# Designing a minibinder for a DUF2262 domain-containing protein

The target is a DUF2262 domain-containing protein from Eubacteriales.

Target sequence: MIKFDEELELYTTEIDGVIFTWEEEPPKDAEEQAAEAAANYRERLPEIIAFMLPSLRQMYGEVTAEEAARKIGRPSIDLDAGQVSYCEQRFDDMHIFSFEFSGDDFQELDYLSIDG

Starting binder: MKKFIKKFYRKYRILFFKLKRKARKLQKKGFKVLKIFRLPDGGVALLAYDRDELHLYYISPNGSFIKKKIR

Predicted complex (target, then binder):
């Protein structure tokens, strides 16, 4: 169920460990779109991890794919902007990770950043 | 001790999350994001270039958003 989060000032929902956010009241098919995206995210997670690993290793030293999968936490996905953020990552207390994607199956990933 | 520090870092990460969302919107409008940085007051700022103009976007520690054009 989509709820407005007053702290974030975003409409949010969570499906199978994947958070979705909207700036405006979402369209009536938003939960169906989010469910499909959540399934696609889970299917592509190994490739997403592989995409993230070089930057994680540069920042945190030796990191395995298993450790990254365990520590990046729940993604927060903005489908309209094509952006994934990890505000609950457990590598440290002060950074967020984010990357951009295009399409609906996370095959085109770019611009990973670690900010804090 | 650790609880207070974790609450502080959570608020701080929320500010960065909000600013990164703004940066993405600017990028989609054709802005070039030059720098994201902390300010001494605990806020976070974004410096972006819009063709011939330099812009500063700022989120205060309490979440207020402010935009300034720099000549």
């Amino acid at each position: 169920m989509i709820k407005f989060d007053e702290e974030l000032e975003l409409y949010t929902t969570e499906i199978d460990g994947v958070i979705f956010t909207w700036e405006e009241e979402p369209p009536k098919d938003a939960e169906e779109q989010a469910a499909e995206a959540a399934a696609n995210y889970r299917e592509r997670l190994p490739e997403i991890i592989a995409f993230m690993l070089p930057s994680l290793r540069q920042m945190y030293g030796e990191v395995t794919a298993e450790e990254a999968a365990r520590k990046i936490g729940r993604p927060s996905i903005d489908l309209d902007a094509g952006q994934v953020s990890y505000c609950e990552q457990r590598f440290d207390d002060m950074h967020i990770f984010s990357f951009e994607f295009s399409g609906d199956d996370f095959q085109e990933l770019d611009y990973l950043s670690i900010d804090g | 001790m650790k609880k207070f520090i974790k609450k502080f870092y959570r608020k701080y990460r929320i500010l960065f999350f909000k600013l990164k969302r703004k940066a993405r919107k600017l990028q989609k409008k054709g802005f070039k994001v030059l720098k994201i940085f902390r300010l001494p007051d605990g806020g976070v700022a974004l410096l972006a270039y819009d063709r011939d103009e330099l812009h500063l976007y700022y989120i205060s520690p309490n979440g207020s958003f402010i935009k300034k054009k720099i000549r």

All structures and binding effects here are computed rather than measured, and may be mistaken.

## The binder's first helix

Q: What does Lys20Asn do to the starting binder?

A: Predicted affinity falls. Lys20 packs against the target's Ser98, hydrogen-bonds to Ser113 and forms a salt bridge with Asp115. The variant has no reliable pose, but short, neutral asparagine probably lacks the necessary reach and charge.

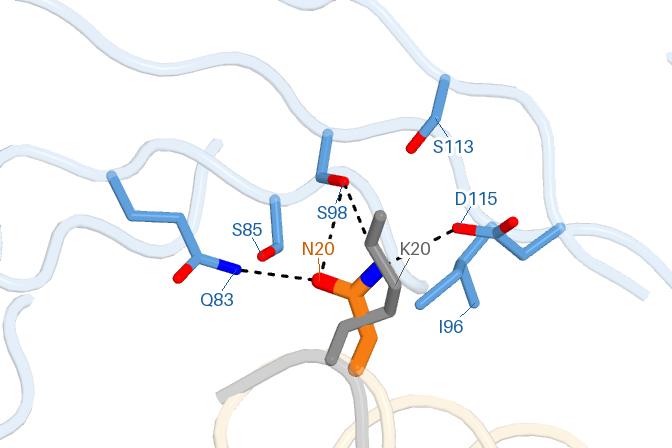
Lys20Asn near target Ser98, Ser113 and Asp115, with the old side chain gray, the new one orange and target residues blue. Here and below, any dashes link polar atoms that lie close in one sampled model; some don't hold up in repeat predictions, and the text doesn't count them.

Q: How does Arg10Val + Arg13Val compare with the start?

A: It is far inferior by the score. Arg10 pairs with target Glu7, while Arg13 hydrogen-bonds to the target backbone at Gln89 and Asp93. Valine's side chain can do neither, a likely reason that no convincing complex emerges.

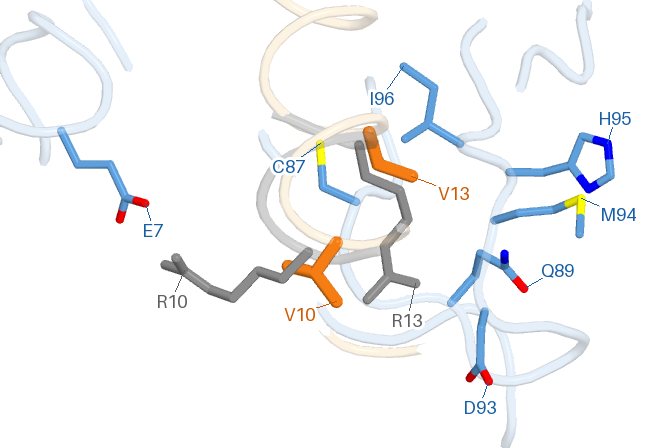
Arg10Val + Arg13Val overlaid on the earlier pose, near target Glu7, Gln89 and Asp93.

Q: What follows from Arg13Glu + Phe17His + Lys20Tyr + Arg21Leu?

A: The combination is predicted to be severely damaging. Phe17 ordinarily lies on target Leu8, Leu10 and Cys87, and Arg21 pairs with target Glu23 and Asp78. Making the ring more polar while stripping positive charge probably suits this acidic surface poorly, though the placement is uncertain.

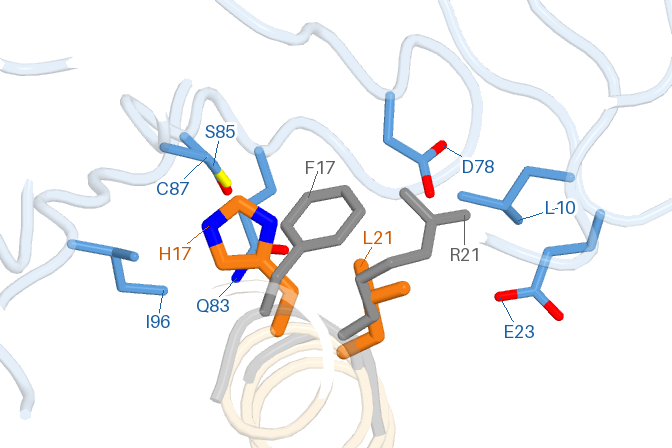
Phe17His and Arg21Leu overlaid on the earlier pose, near target Leu10, Glu23, Asp78 and Cys87.

Q: What about Arg13Pro + Lys20Ala + Arg21Tyr + Gln27Arg?

A: Predicted affinity falls steeply, and the pose is unreliable. Proline may disrupt the helix, and the charges facing target Asp115, Glu23 and Asp78 disappear. Gln27 only grazes target Glu100, and its replacement cannot be judged in this company.

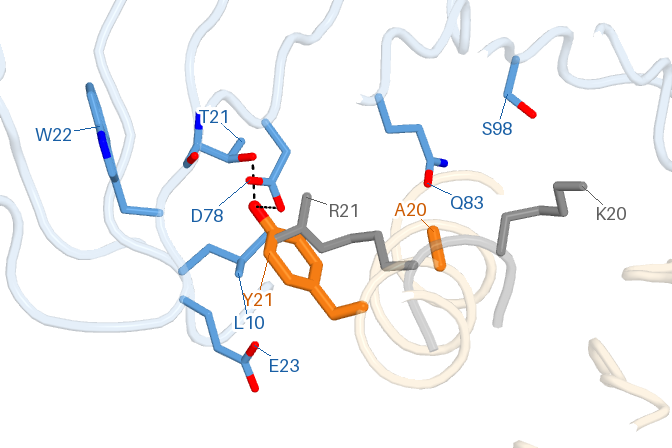
Arg21Tyr and Lys20Ala near target Glu23, Asp78 and Ser98.

Q: How does Arg21Tyr fare alone?

A: It is inferior to the start by the score. Tyrosine still packs on target Leu10 and hydrogen-bonds to Asp78 and the Glu23 backbone, but arginine's salt bridges and its bond to target Thr21 are gone. Binder Lys18 and Lys25 find new acidic partners, apparently without compensating.

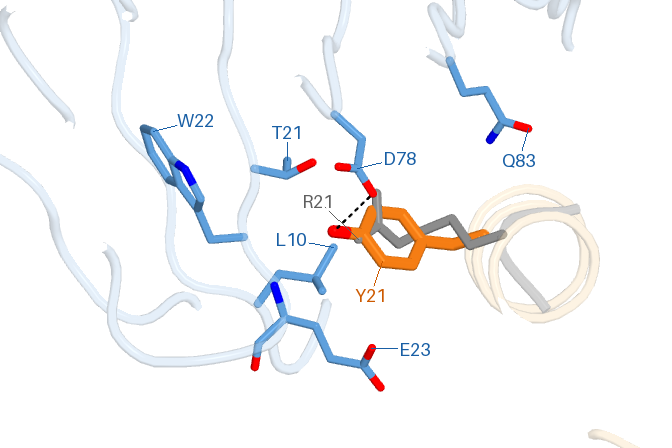
Arg21Tyr near target Leu10, Thr21, Glu23 and Asp78.

Q: What is the effect of Phe16Lys + Phe17Gln?

A: The pair is predicted to be very damaging. Phe16 covers target Ile96, Asp115 and Gly116, beside Phe17's largely nonpolar patch. No dependable pose results, plausibly because flexible polar side chains cannot cover these surfaces as the rings do.

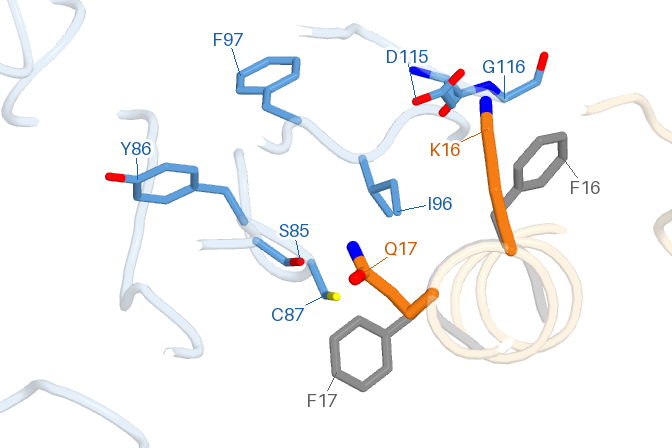
Phe16Lys + Phe17Gln overlaid on the earlier pose, near target Cys87, Ile96 and Gly116.

Q: Where does Lys18Gln + Arg24Lys stand?

A: It is much inferior by the score. Lys18 bonds to the target's Glu7 backbone and rests on Leu8; Arg24 bonds to the target's Ala81 backbone and pairs with Glu100. The variant cannot be placed confidently, and either replacement could be responsible.

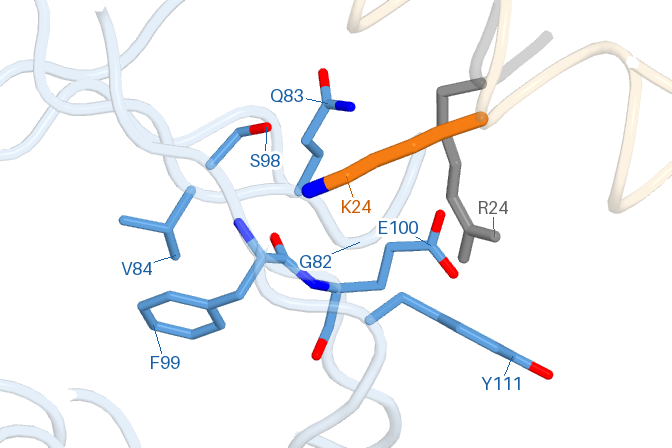
Arg24Lys overlaid on the earlier pose, near target Gln83 and Glu100.

Q: What happens with Arg10Thr + Phe16Asp + Arg21Lys + Lys25His?

A: Predicted affinity drops sharply, with no trustworthy pose. Aspartate would put negative charge beside target Asp115, while threonine and histidine would probably forfeit salt bridges to target Glu7 and Glu23. Lysine at binder position 21 keeps the charge, but its own effect is unresolved.

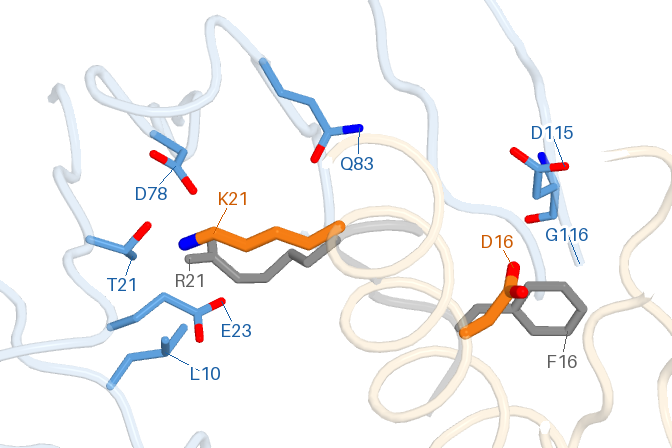
Arg21Lys and Phe16Asp overlaid on the earlier pose, near target Glu23, Asp78 and Asp115.

Q: What does Lys18Ser do by itself?

A: This single replacement is predicted to be highly damaging, and leaves the binding mode uncertain. Serine is probably too short to reach the target's Glu7 backbone or cover Leu8, and it offers this acidic stretch no positive charge.

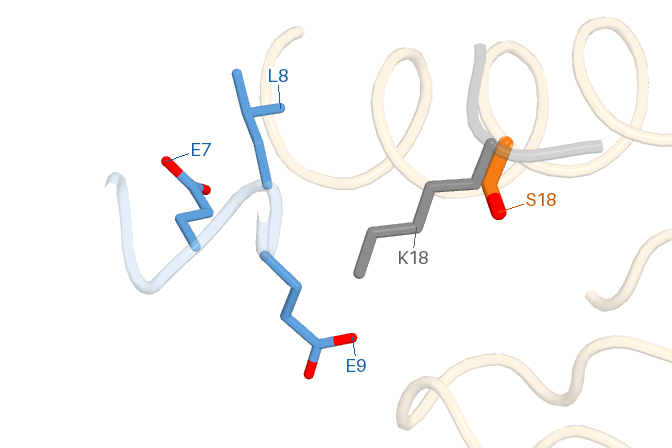
Lys18Ser overlaid on the earlier pose, near target Glu7, Leu8 and Glu9.

Q: How does Tyr12Phe + Arg24Lys perform?

A: Predicted affinity falls. Tyr12, which rests on target Gly116, loses its hydroxyl, and lysine offers fewer hydrogen-bond donors than arginine near target Ala81 and Glu100. Without a reliable pose, the cause remains open.

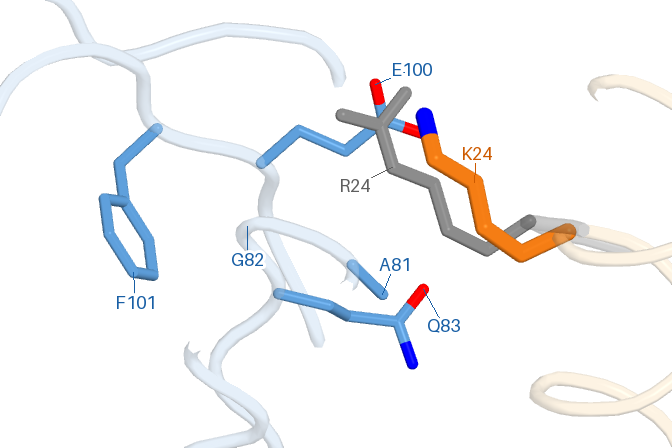
Arg24Lys near target Ala81, Gln83 and Glu100.

Q: And Ile14Leu + Lys18Glu + Arg24Gln + Lys28Pro?

A: This design is far inferior by the score and yields no credible pose. Glutamate at binder position 18 may repel target Glu7 and Glu9. Proline would remove Lys28's bond to the target's Asp80 backbone and could distort the helix. The starting binder remains the best design so far.

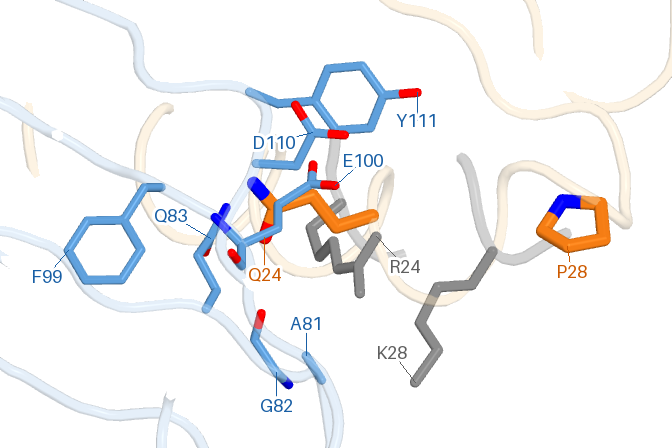
Arg24Gln and Lys28Pro overlaid on the earlier pose, near target Ala81, Gln83 and Glu100.

## The helix and the loop beyond it

Q: What comes of Lys20Arg + Lys35Asn?

A: Predicted affinity rises, making this the best design so far. Arg20 preserves lysine's interactions with target Ser98 and Ser113 and the Asp115 salt bridge. Loop position 35 has no stable contact before or after, while binder Arg38 gains packing on target Met94 and Gly116. Neither replacement can be credited alone, and both carry forward.

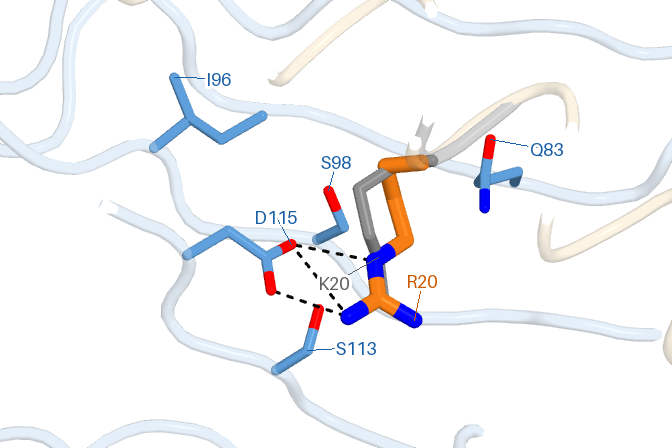
Lys20Arg near target Ser98, Ser113 and Asp115.

Q: What does adding Gln27Arg do?

A: It is predicted to be advantageous and is kept. Glutamine merely brushes target Glu100 and Tyr111, whereas arginine forms a salt bridge with the former and packs on the latter. Its length and charge probably explain the gain, even though binder Arg24 gives up its own Glu100 salt bridge.

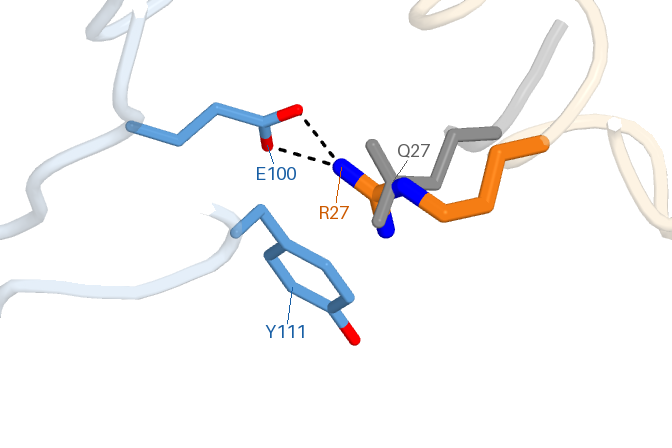
Gln27Arg near target Glu100 and Tyr111.

Q: How does Arg24Gly + Ile36Ala + Arg38Ala + Gly63Asn compare with the best design so far?

A: It is superior by the score, and all these replacements carry forward. Where Ile36 hardly meets target Asp115, Ala36 packs against it and uses its backbone to hydrogen-bond with Asp115 and Gly116. The smaller side chain may let the loop approach. Gly24 surrenders arginine's packing and its bond to target Ala81, perhaps affordable now that Arg27 engages Glu100. Binder position 38 makes only glancing contact, and 63 nothing lasting. No replacement is isolated.

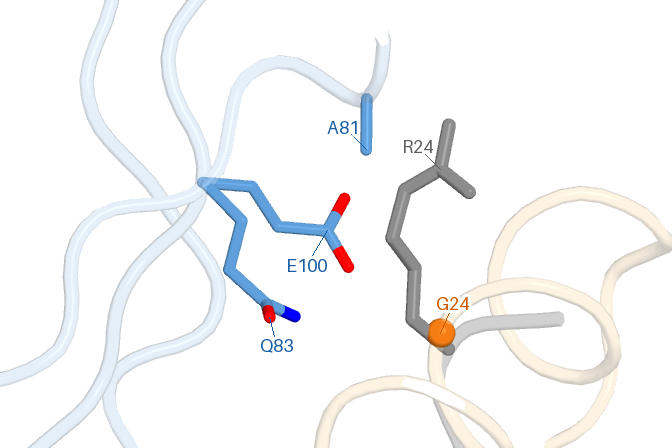
Arg24Gly near target Ala81, Gln83 and Glu100.

Q: What results from Ile14Leu + Gly24Thr + Ala36Glu + Phe37Leu?

A: Predicted affinity falls far below that of the best design so far. Glu36 loses the backbone bonds and brings negative charge close to target Asp115, a likely source of repulsion. Leu14 loses isoleucine's packing on target Leu8, and Leu37 loses a faint touch on target Gly116. Thr24 gains a hydrogen bond to target Gln83, but that does not rescue the combination.

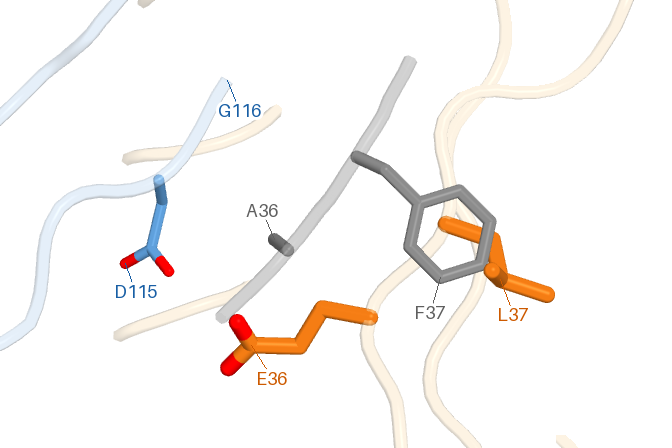
Ala36Glu and Phe37Leu near target Asp115 and Gly116.

## The margins of the interface

Q: What does Tyr12Ile + His55Tyr do to the best design so far?

A: It is predicted to be strongly damaging. Neither position, in the helix and a strand respectively, holds a steady target contact before or after, so direct contacts do not explain this. Binder Arg13 loses its bond to target Gln89 and the phenylalanines shift their packing, suggesting an indirect effect.

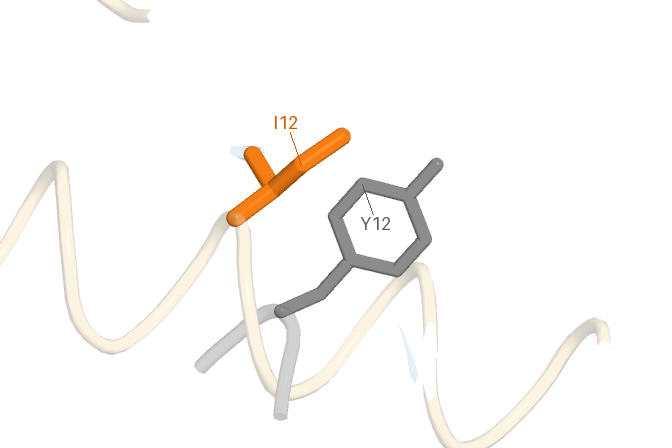
Tyr12Ile, with no target residue near enough to be drawn.

## The whole interface

The best design overall carries Lys20Arg + Arg24Gly + Gln27Arg + Lys35Asn + Ile36Ala + Arg38Ala + Gly63Asn. It is far superior to the start by the score, with a confidently predicted interface in which Asn35 also bonds to the target's Ile114 backbone.

Final binder: MKKFIKKFYRKYRILFFKLRRKAGKLRKKGFKVLNAFALPDGGVALLAYDRDELHLYYISPNNSFIKKKIR

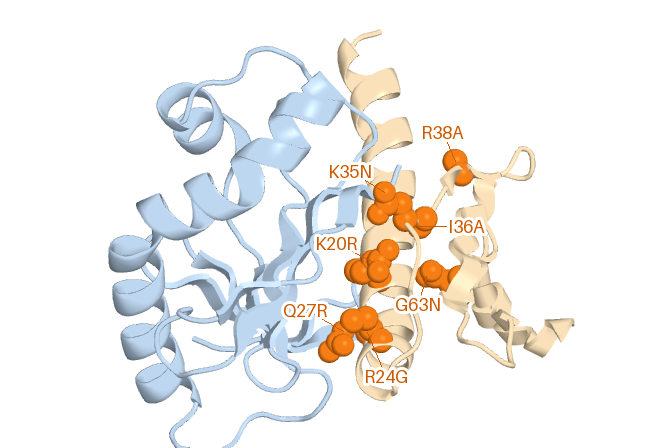
The final complex, with the target pale blue, the binder pale orange and side chains that differ from the start as orange spheres.

The predictions favor a helix presenting long, positive side chains to this acidic target: Lys18 at target Glu7 and Glu9, Arg20 at Asp115, Arg21 at Glu23 and Asp78, and Arg27 at Glu100 and Tyr111. They also favor keeping the binder's Arg10, Arg13 and nonpolar Ile14, Phe16 and Phe17, although these are changed only in combinations. A small residue at loop position 36 appears to allow backbone bonding to the target, and position 24 can be small once Arg27 is present.

They disfavor short or neutral replacements for the binder's basic residues at 18, 20 and 21 and, less certainly, acids facing target Asp115, polar replacements for the helix's phenylalanines, and proline within the helix.